# Mutating a minibinder against an archaeal integrase-domain protein

The target is an archaeal protein containing an AP2-like integrase N-terminal domain. Its binding site lies mostly on β-strands rich in tyrosine and arginine.

Target sequence: MQVGCGVYVHEVRGRPYLYFWHYETKGGRRVQVNEYVGPSAAPRSRAEAIRRCEAYCARMSQELDRFRAASLEGLRRALPT

Starting binder, 82 residues: MKSFTLDANKVDSDTGEKTEVEITGTFDSDGRTIISKSGKEFEVYLAGRTLLLIDEDDNDFVVMLDEDLSFDEAIEIILKNQ

Computed backbone of the complex, before any changes:
Amino acid sequence: MQVGCGVYVHEVRGRPYLYFWHYETKGGRRVQVNEYVGPSAAPRSRAEAIRRCEAYCARMSQELDRFRAASLEGLRRALPT
Amino acid sequence: MKSFTLDANKVDSDTGEKTEVEITGTFDSDGRTIISKSGKEFEVYLAGRTLLLIDEDDNDFVVMLDEDLSFDEAIEIILKNQ
Repeated sequence: MQVGCGVYVHEVRGRPYLYFWHYETKGGRRVQVNEYVGPSAAPRSRAEAIRRCEAYCARMSQELDRFRAASLEGLRRALPT
Repeated sequence: MKSFTLDANKVDSDTGEKTEVEITGTFDSDGRTIISKSGKEFEVYLAGRTLLLIDEDDNDFVVMLDEDLSFDEAIEIILKNQ
């Protein structure tokens, strides 16, 4: 599982915009997704990028929790009582 | 050219606040410009799951897509949803 996200600025018609990037798994492959957030100087753009980062990390944490639970269940089943 | 209606959000360049707006118009011959019923022009850019529209006065408008699409696919969806 590859986890990662971040922000960068990209200019459109000479105007700077904030983008949020993150890794997703599609068909068993890692892909990088890049998403428009808003004008780079706008306070709402920063707030939105933070919100997206928090949501991404929460989702990745849930995937890790599911992996841990499945692994522990498998170990408990295989180990003598 | 086929007329369509878009539910977009105008984005305040200073605050980033979004206001819902409706844009009715047609694509130009190459699909890079929307010409509204009033004759206002919007240049179209694709940025991930977002179409960014910039009018002749440099106002920003965004249309959110449900999935990652190519530019041509995004245009098809806009035209199909009419």

On the target, V12, Y17, Y19 and Y36 offer nonpolar surface, R13, R15 and K26 carry positive charge, and the strand around N34 offers hydrogen bonds. All structures and outcomes here come from computation, not measurement. Each variant is compared with the parent, the best design so far, and its mutations are carried forward only if it does better.

## I54L

Binder I54, in strand 5, rests against target R13. Swapping it for leucine is predicted to be harmless but no help. Leucine keeps that contact and also reaches target V12, so either shape seems to fit.

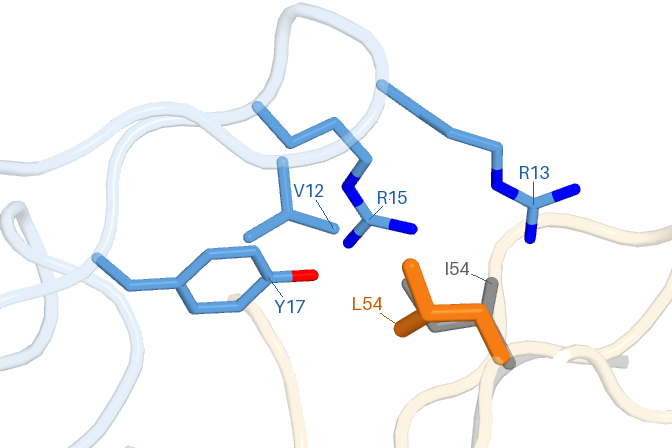
I54L, with the old side chain gray, the new one orange, and target V12, R13, R15 and Y17 blue. In every panel, a dashed line is a polar contact in that particular model; the description keeps to bonds found in a majority of the models.

## D55Q

Glutamine replaces binder D55, a strand 5 residue that only grazes target R13. The change is computed to be neutral. A backbone hydrogen bond to target R15 appears, perhaps offset by losses elsewhere, including the salt bridge from binder D58 to target R13.

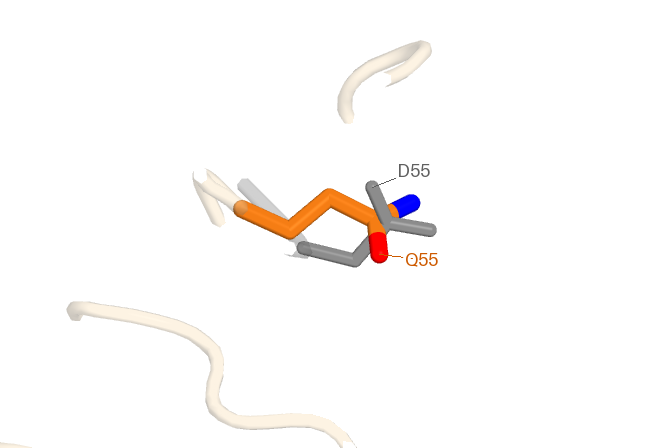
D55Q, with no target residue near enough to draw.

## T15F

Binder T15, whose loop backbone hydrogen-bonds to that of target R44, becomes phenylalanine. This is predicted to impair binding. No reliable pose emerges, so contacts cannot explain why, though the bulky ring may disturb the loop.

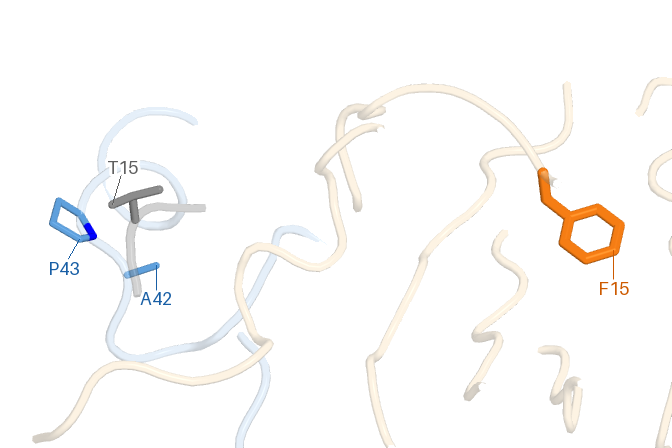
T15F laid onto the parent's pose, beside target A42 and P43.

## R49N

Binder R49 sits in a loop near the like-charged target K26. Mutating it to asparagine is predicted to improve binding, and this variant becomes the parent. N49 makes a backbone-to-backbone hydrogen bond with target N34 and touches target E35. Relieving the repulsion plausibly lets the loop settle against this strand, although binder D68 loses its salt bridge to target K26.

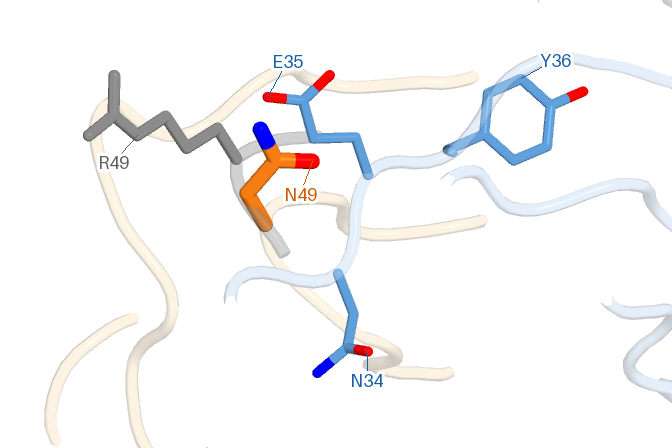
R49N beside target N34, E35 and Y36.

## Y45E and T50L

Binder Y45, in strand 4, lies against target V12 and R13, while binder T50, in strand 5, meets target Y36. Changing them to glutamate and leucine is computed to be strongly unfavorable. The complex cannot be modelled with confidence. Lost aromatic packing or crowding at position 50 could be responsible.

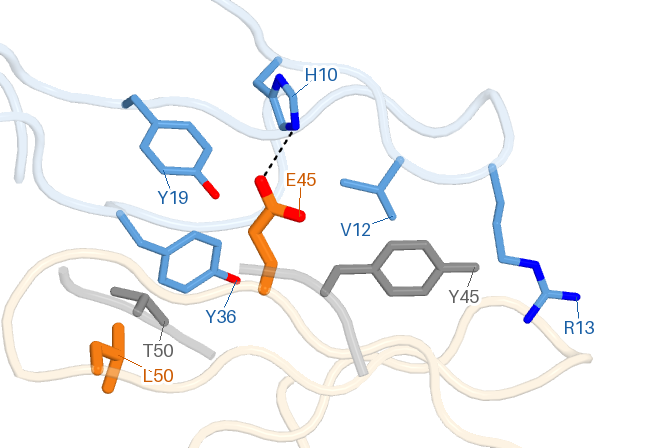
Y45E and T50L among target H10, V12, R13, Y19 and Y36.

## L52I and L65F

Isoleucine replaces binder L52, which contacts target V12 and Y17 from strand 5, and phenylalanine replaces binder L65, a loop residue with no lasting target contact. The pair is predicted to be helpful, and both are kept.

I52 lies against target Y17 and Y36, while F65 stays out of the interface. Binder A47 and N49 gain hydrogen bonds to target Y19 and Y36, respectively. β-branched isoleucine suits strands and may seat the sheet better, but neither mutation is tested alone.

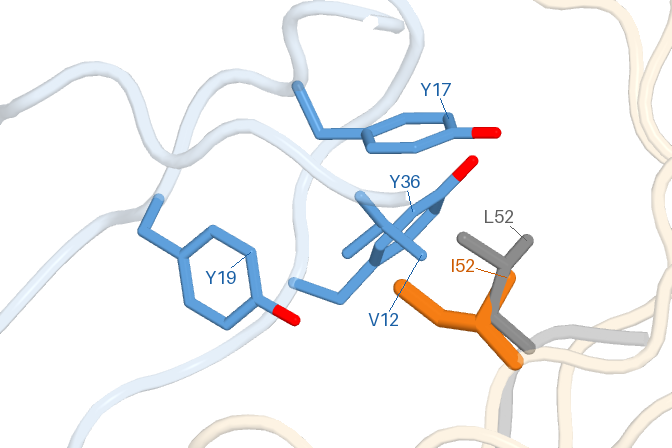
L52I with target V12, Y17, Y19 and Y36.

## E43Y and V62M

Binder E43, in strand 4, forms a salt bridge with target R13, and binder V62, in strand 6, touches target Y36. Tyrosine and methionine in their places are predicted to impair binding severely. No dependable pose is found. The cost may lie in the lost charge pair, the longer side chain at 62, or both.

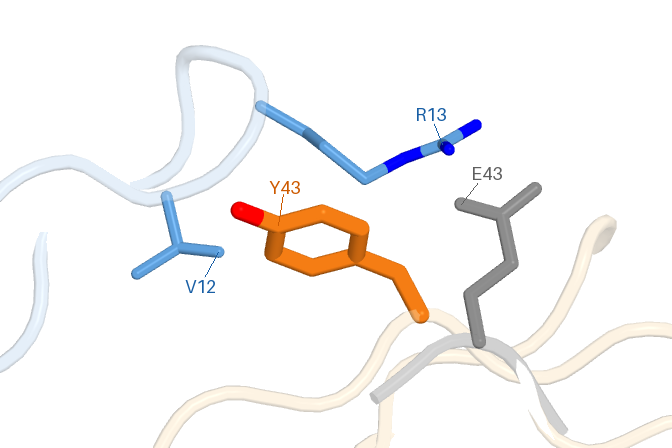
E43Y near target V12 and R13.

## G16Q and D58L

Binder G16, in strand 2, skims target P39, A42 and R44. Binder D58, in strand 6, has a salt bridge to target R13 and a backbone hydrogen bond to target R15. Substituting glutamine and leucine is predicted to be very harmful, and the binder's placement becomes uncertain. Glutamine may not fit where glycine does, and leucine may be a poor neighbor for the arginines.

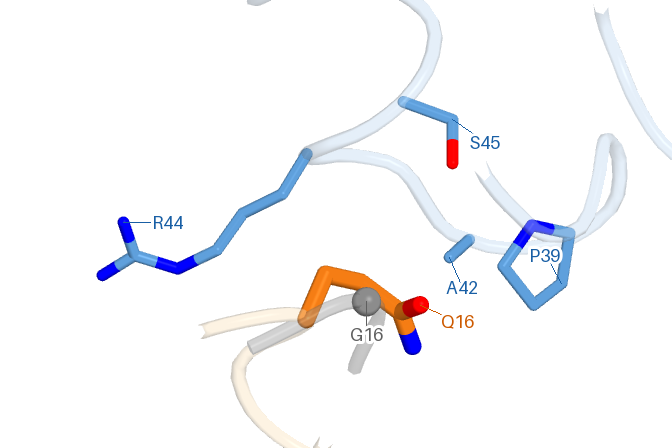
G16Q with target P39, A42, R44 and S45.

## N49H and E67K

Two binder loop residues change. N49, hydrogen-bonded to the target backbone at N34 and Y36, becomes histidine, and E67, paired with target K26, becomes lysine. The result is computed to be highly unfavorable. H49 keeps only its contact with target E35, the salt bridge disappears, and binder D68 lets go of target N34. Both the larger ring and the reversed charge could be undoing this polar network.

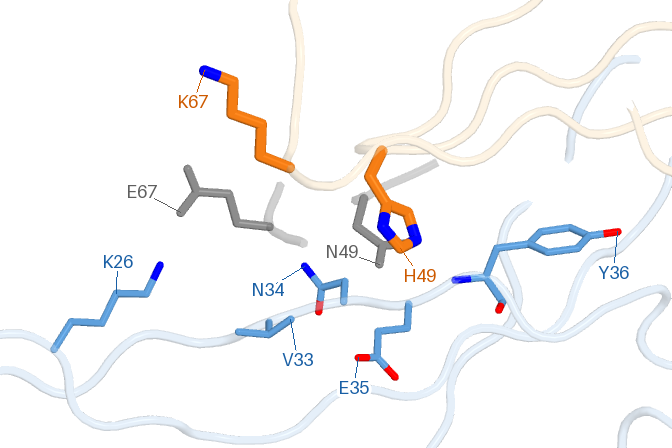
N49H and E67K with target K26, V33, N34, E35 and Y36.

## D14Y and G48S

In the binder's loops, D14 brushes target A42 and P43, and G48 brushes target Y19 and N34. Introducing tyrosine and serine is predicted to be harmful. Y14 remains peripheral, while S48 hydrogen-bonds to target Y8 and touches target Y19. However, binder N49 trades its existing bonds for a different one to the backbone of target N34, suggesting that the new contacts displace the loop.

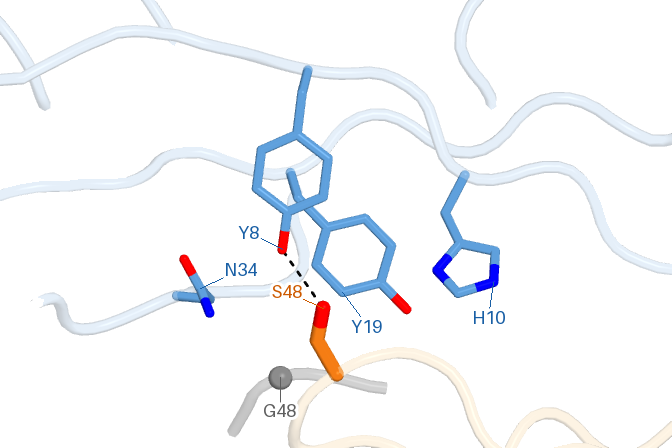
G48S beside target Y8, H10, Y19 and N34.

## D14P and T50S

Binder D14, at the fringe near target A42 and P43, now becomes proline, and binder T50, against target Y36, becomes serine. Together they are computed to be favorable, giving a new parent.

S50 keeps its contact and adds a hydrogen bond to target Y19, while binder K18 and M64 come to rest on target Y36. P14 adds no contact. The smaller serine may allow a closer fit and proline may stiffen its loop, but their contributions cannot be separated.

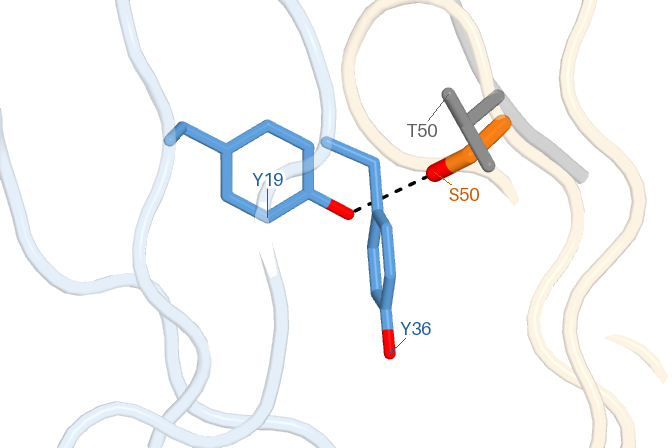
T50S with target Y19 and Y36.

## V11Y and D68Q

Binder V11, in strand 1, touches target P39, and binder D68 hydrogen-bonds from its loop to the side chain and backbone of target N34. Enlarging them to tyrosine and glutamine is predicted to impair binding greatly. Y11 spreads over target Y36, G38 and P39, but Q68 hardly reaches target N34, and binder K18 loses hold of target Y36 and V37. The added surface apparently cannot repay the lost hydrogen bonds.

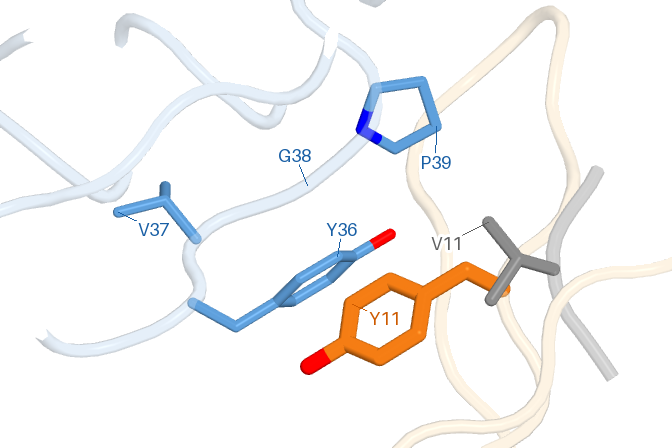
V11Y alongside target Y36, V37, G38 and P39.

## N49F and I52L

Phenylalanine replaces binder N49, which grips target N34 through Y36, and binder I52, against target V12, Y17 and Y36, reverts to leucine. This combination is predicted to be very harmful, and it yields no trustworthy pose. Earlier parents accommodate leucine, so the loss of the small, polar asparagine is the likelier cause.

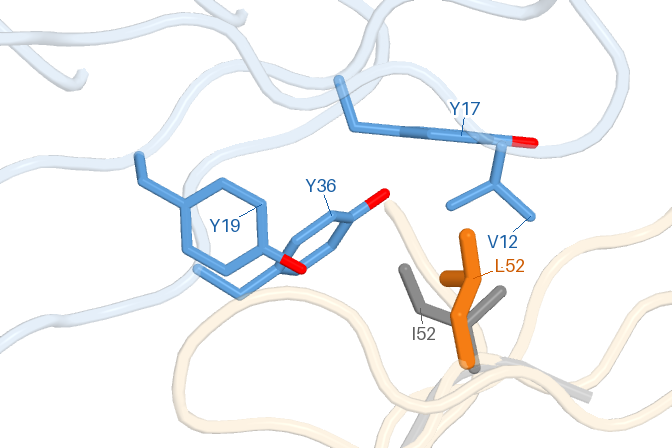
I52L among target V12, Y17, Y19 and Y36.

## E41K

Binder E41, in strand 4, has no persistent contact with the target. Reversing its charge with lysine is computed to be neutral, so the parent stays. K41 finds no partner either, which probably explains the indifference.

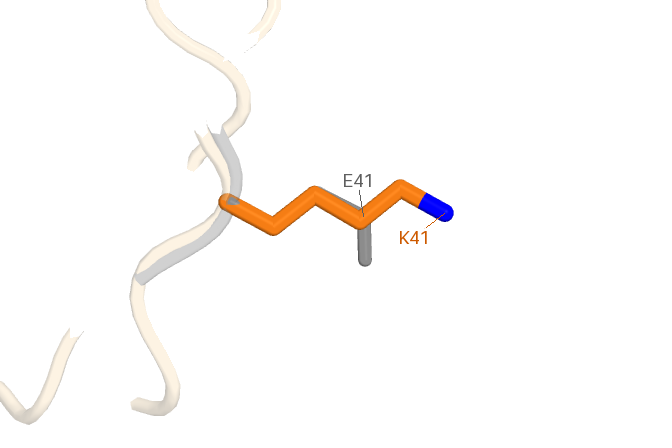
E41K, with no target residue within drawing range.

## Y45F and D58Q

Binder Y45, against target V12 and R13, loses its hydroxyl, and binder D58, now salt-bridged to target R13 and R15, becomes glutamine. The pair is predicted to be harmless, without any gain. F45 preserves the ring's contacts, while Q58 keeps the backbone bond to target R15 and adds another hydrogen bond there. The hydroxyl seems dispensable, and a neutral polar residue may suffice at 58.

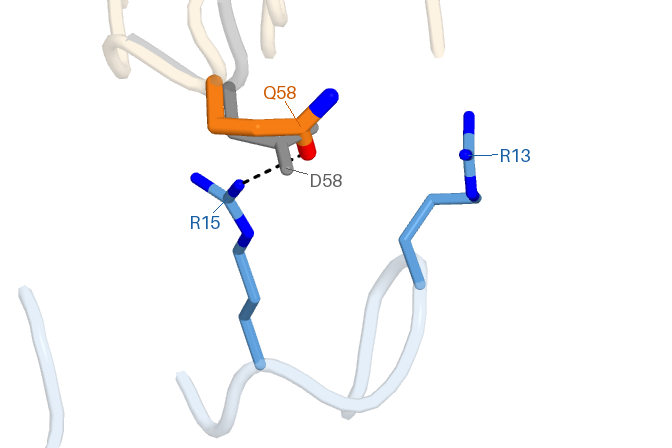
D58Q beside target R13 and R15.

## G48P and V62I

Proline replaces binder G48, lightly touching target Y19 and N34, and isoleucine replaces binder V62, on target Y36. The variant is computed to be strongly unfavorable. I62 keeps its contact and P48 meets target Y8, H10, Y19 and N34, but binder N49 loses its backbone pairing with target N34. As with serine, the loop may need a conformation that glycine adopts more easily.

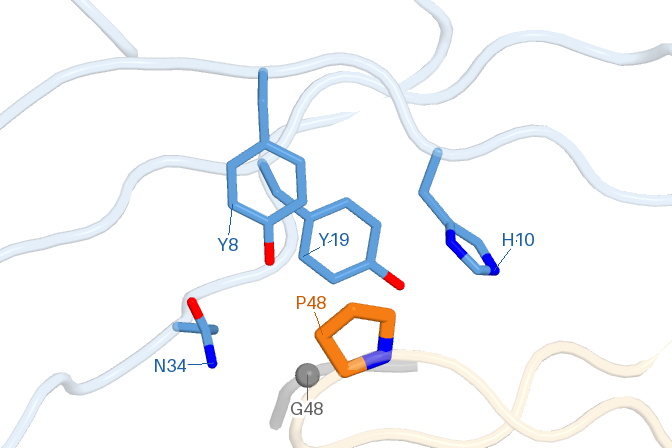
G48P with target Y8, H10, Y19 and N34.

## Y45E and D68G

Binder Y45, covering target V12 and R13, becomes glutamate, and binder D68, bonded to target N34, becomes glycine. These mutations are predicted to impair binding. E45 still touches target V12 and hydrogen-bonds to target H10 but leaves target R13, while G68 holds nothing. The new bond probably fails to replace the ring and the bonds to target N34.

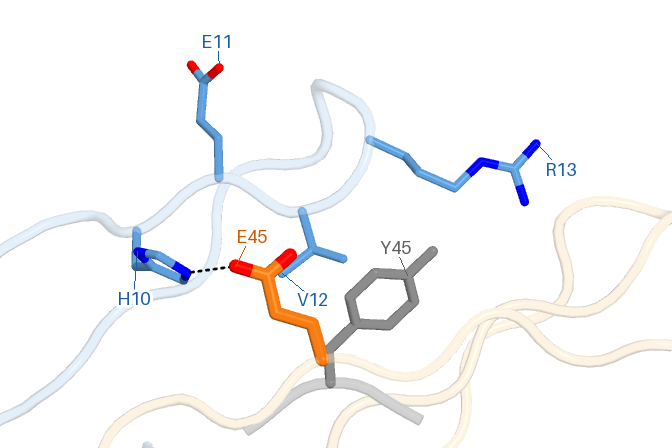
Y45E near target H10, E11, V12 and R13.

## What this target wants from a binder

The best design carries D14P, R49N, T50S, L52I and L65F. It is predicted to bind far better than the starting design, with a confidently modelled interface.

Final sequence: MKSFTLDANKVDSPTGEKTEVEITGTFDSDGRTIISKSGKEFEVYLAGNSLILIDEDDNDFVVMFDEDLSFDEAIEIILKNQ

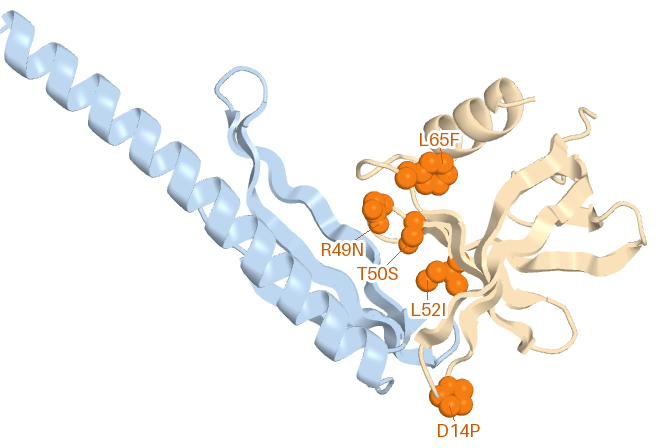
The final complex, with the target pale blue, the binder pale orange and the mutated side chains as orange spheres.

The predictions favor nonpolar side chains at binder positions 52, 62 and 64 over the target's V12, Y17 and Y36 patch. They also favor an aromatic ring at 45 and isoleucine or leucine at 54, beside target R13. Small residues suit binder positions 47 to 50: alanine and serine bond to target Y19, and between them glycine precedes the asparagine that engages the target backbone at N34 and Y36. Binder D68 secures target N34 as well.

Around this core, binder E43, D58, D60 and E67 complement target R13, R15 and K26, although glutamine appears acceptable at 58.

The predictions disfavor positive charge near target K26, bulky residues at binder positions 15 and 49, and replacement of binder G48 or D68, though much of this evidence comes from paired mutations. Extra contacts bring no predicted benefit when they come at the expense of the hydrogen bonds around target N34.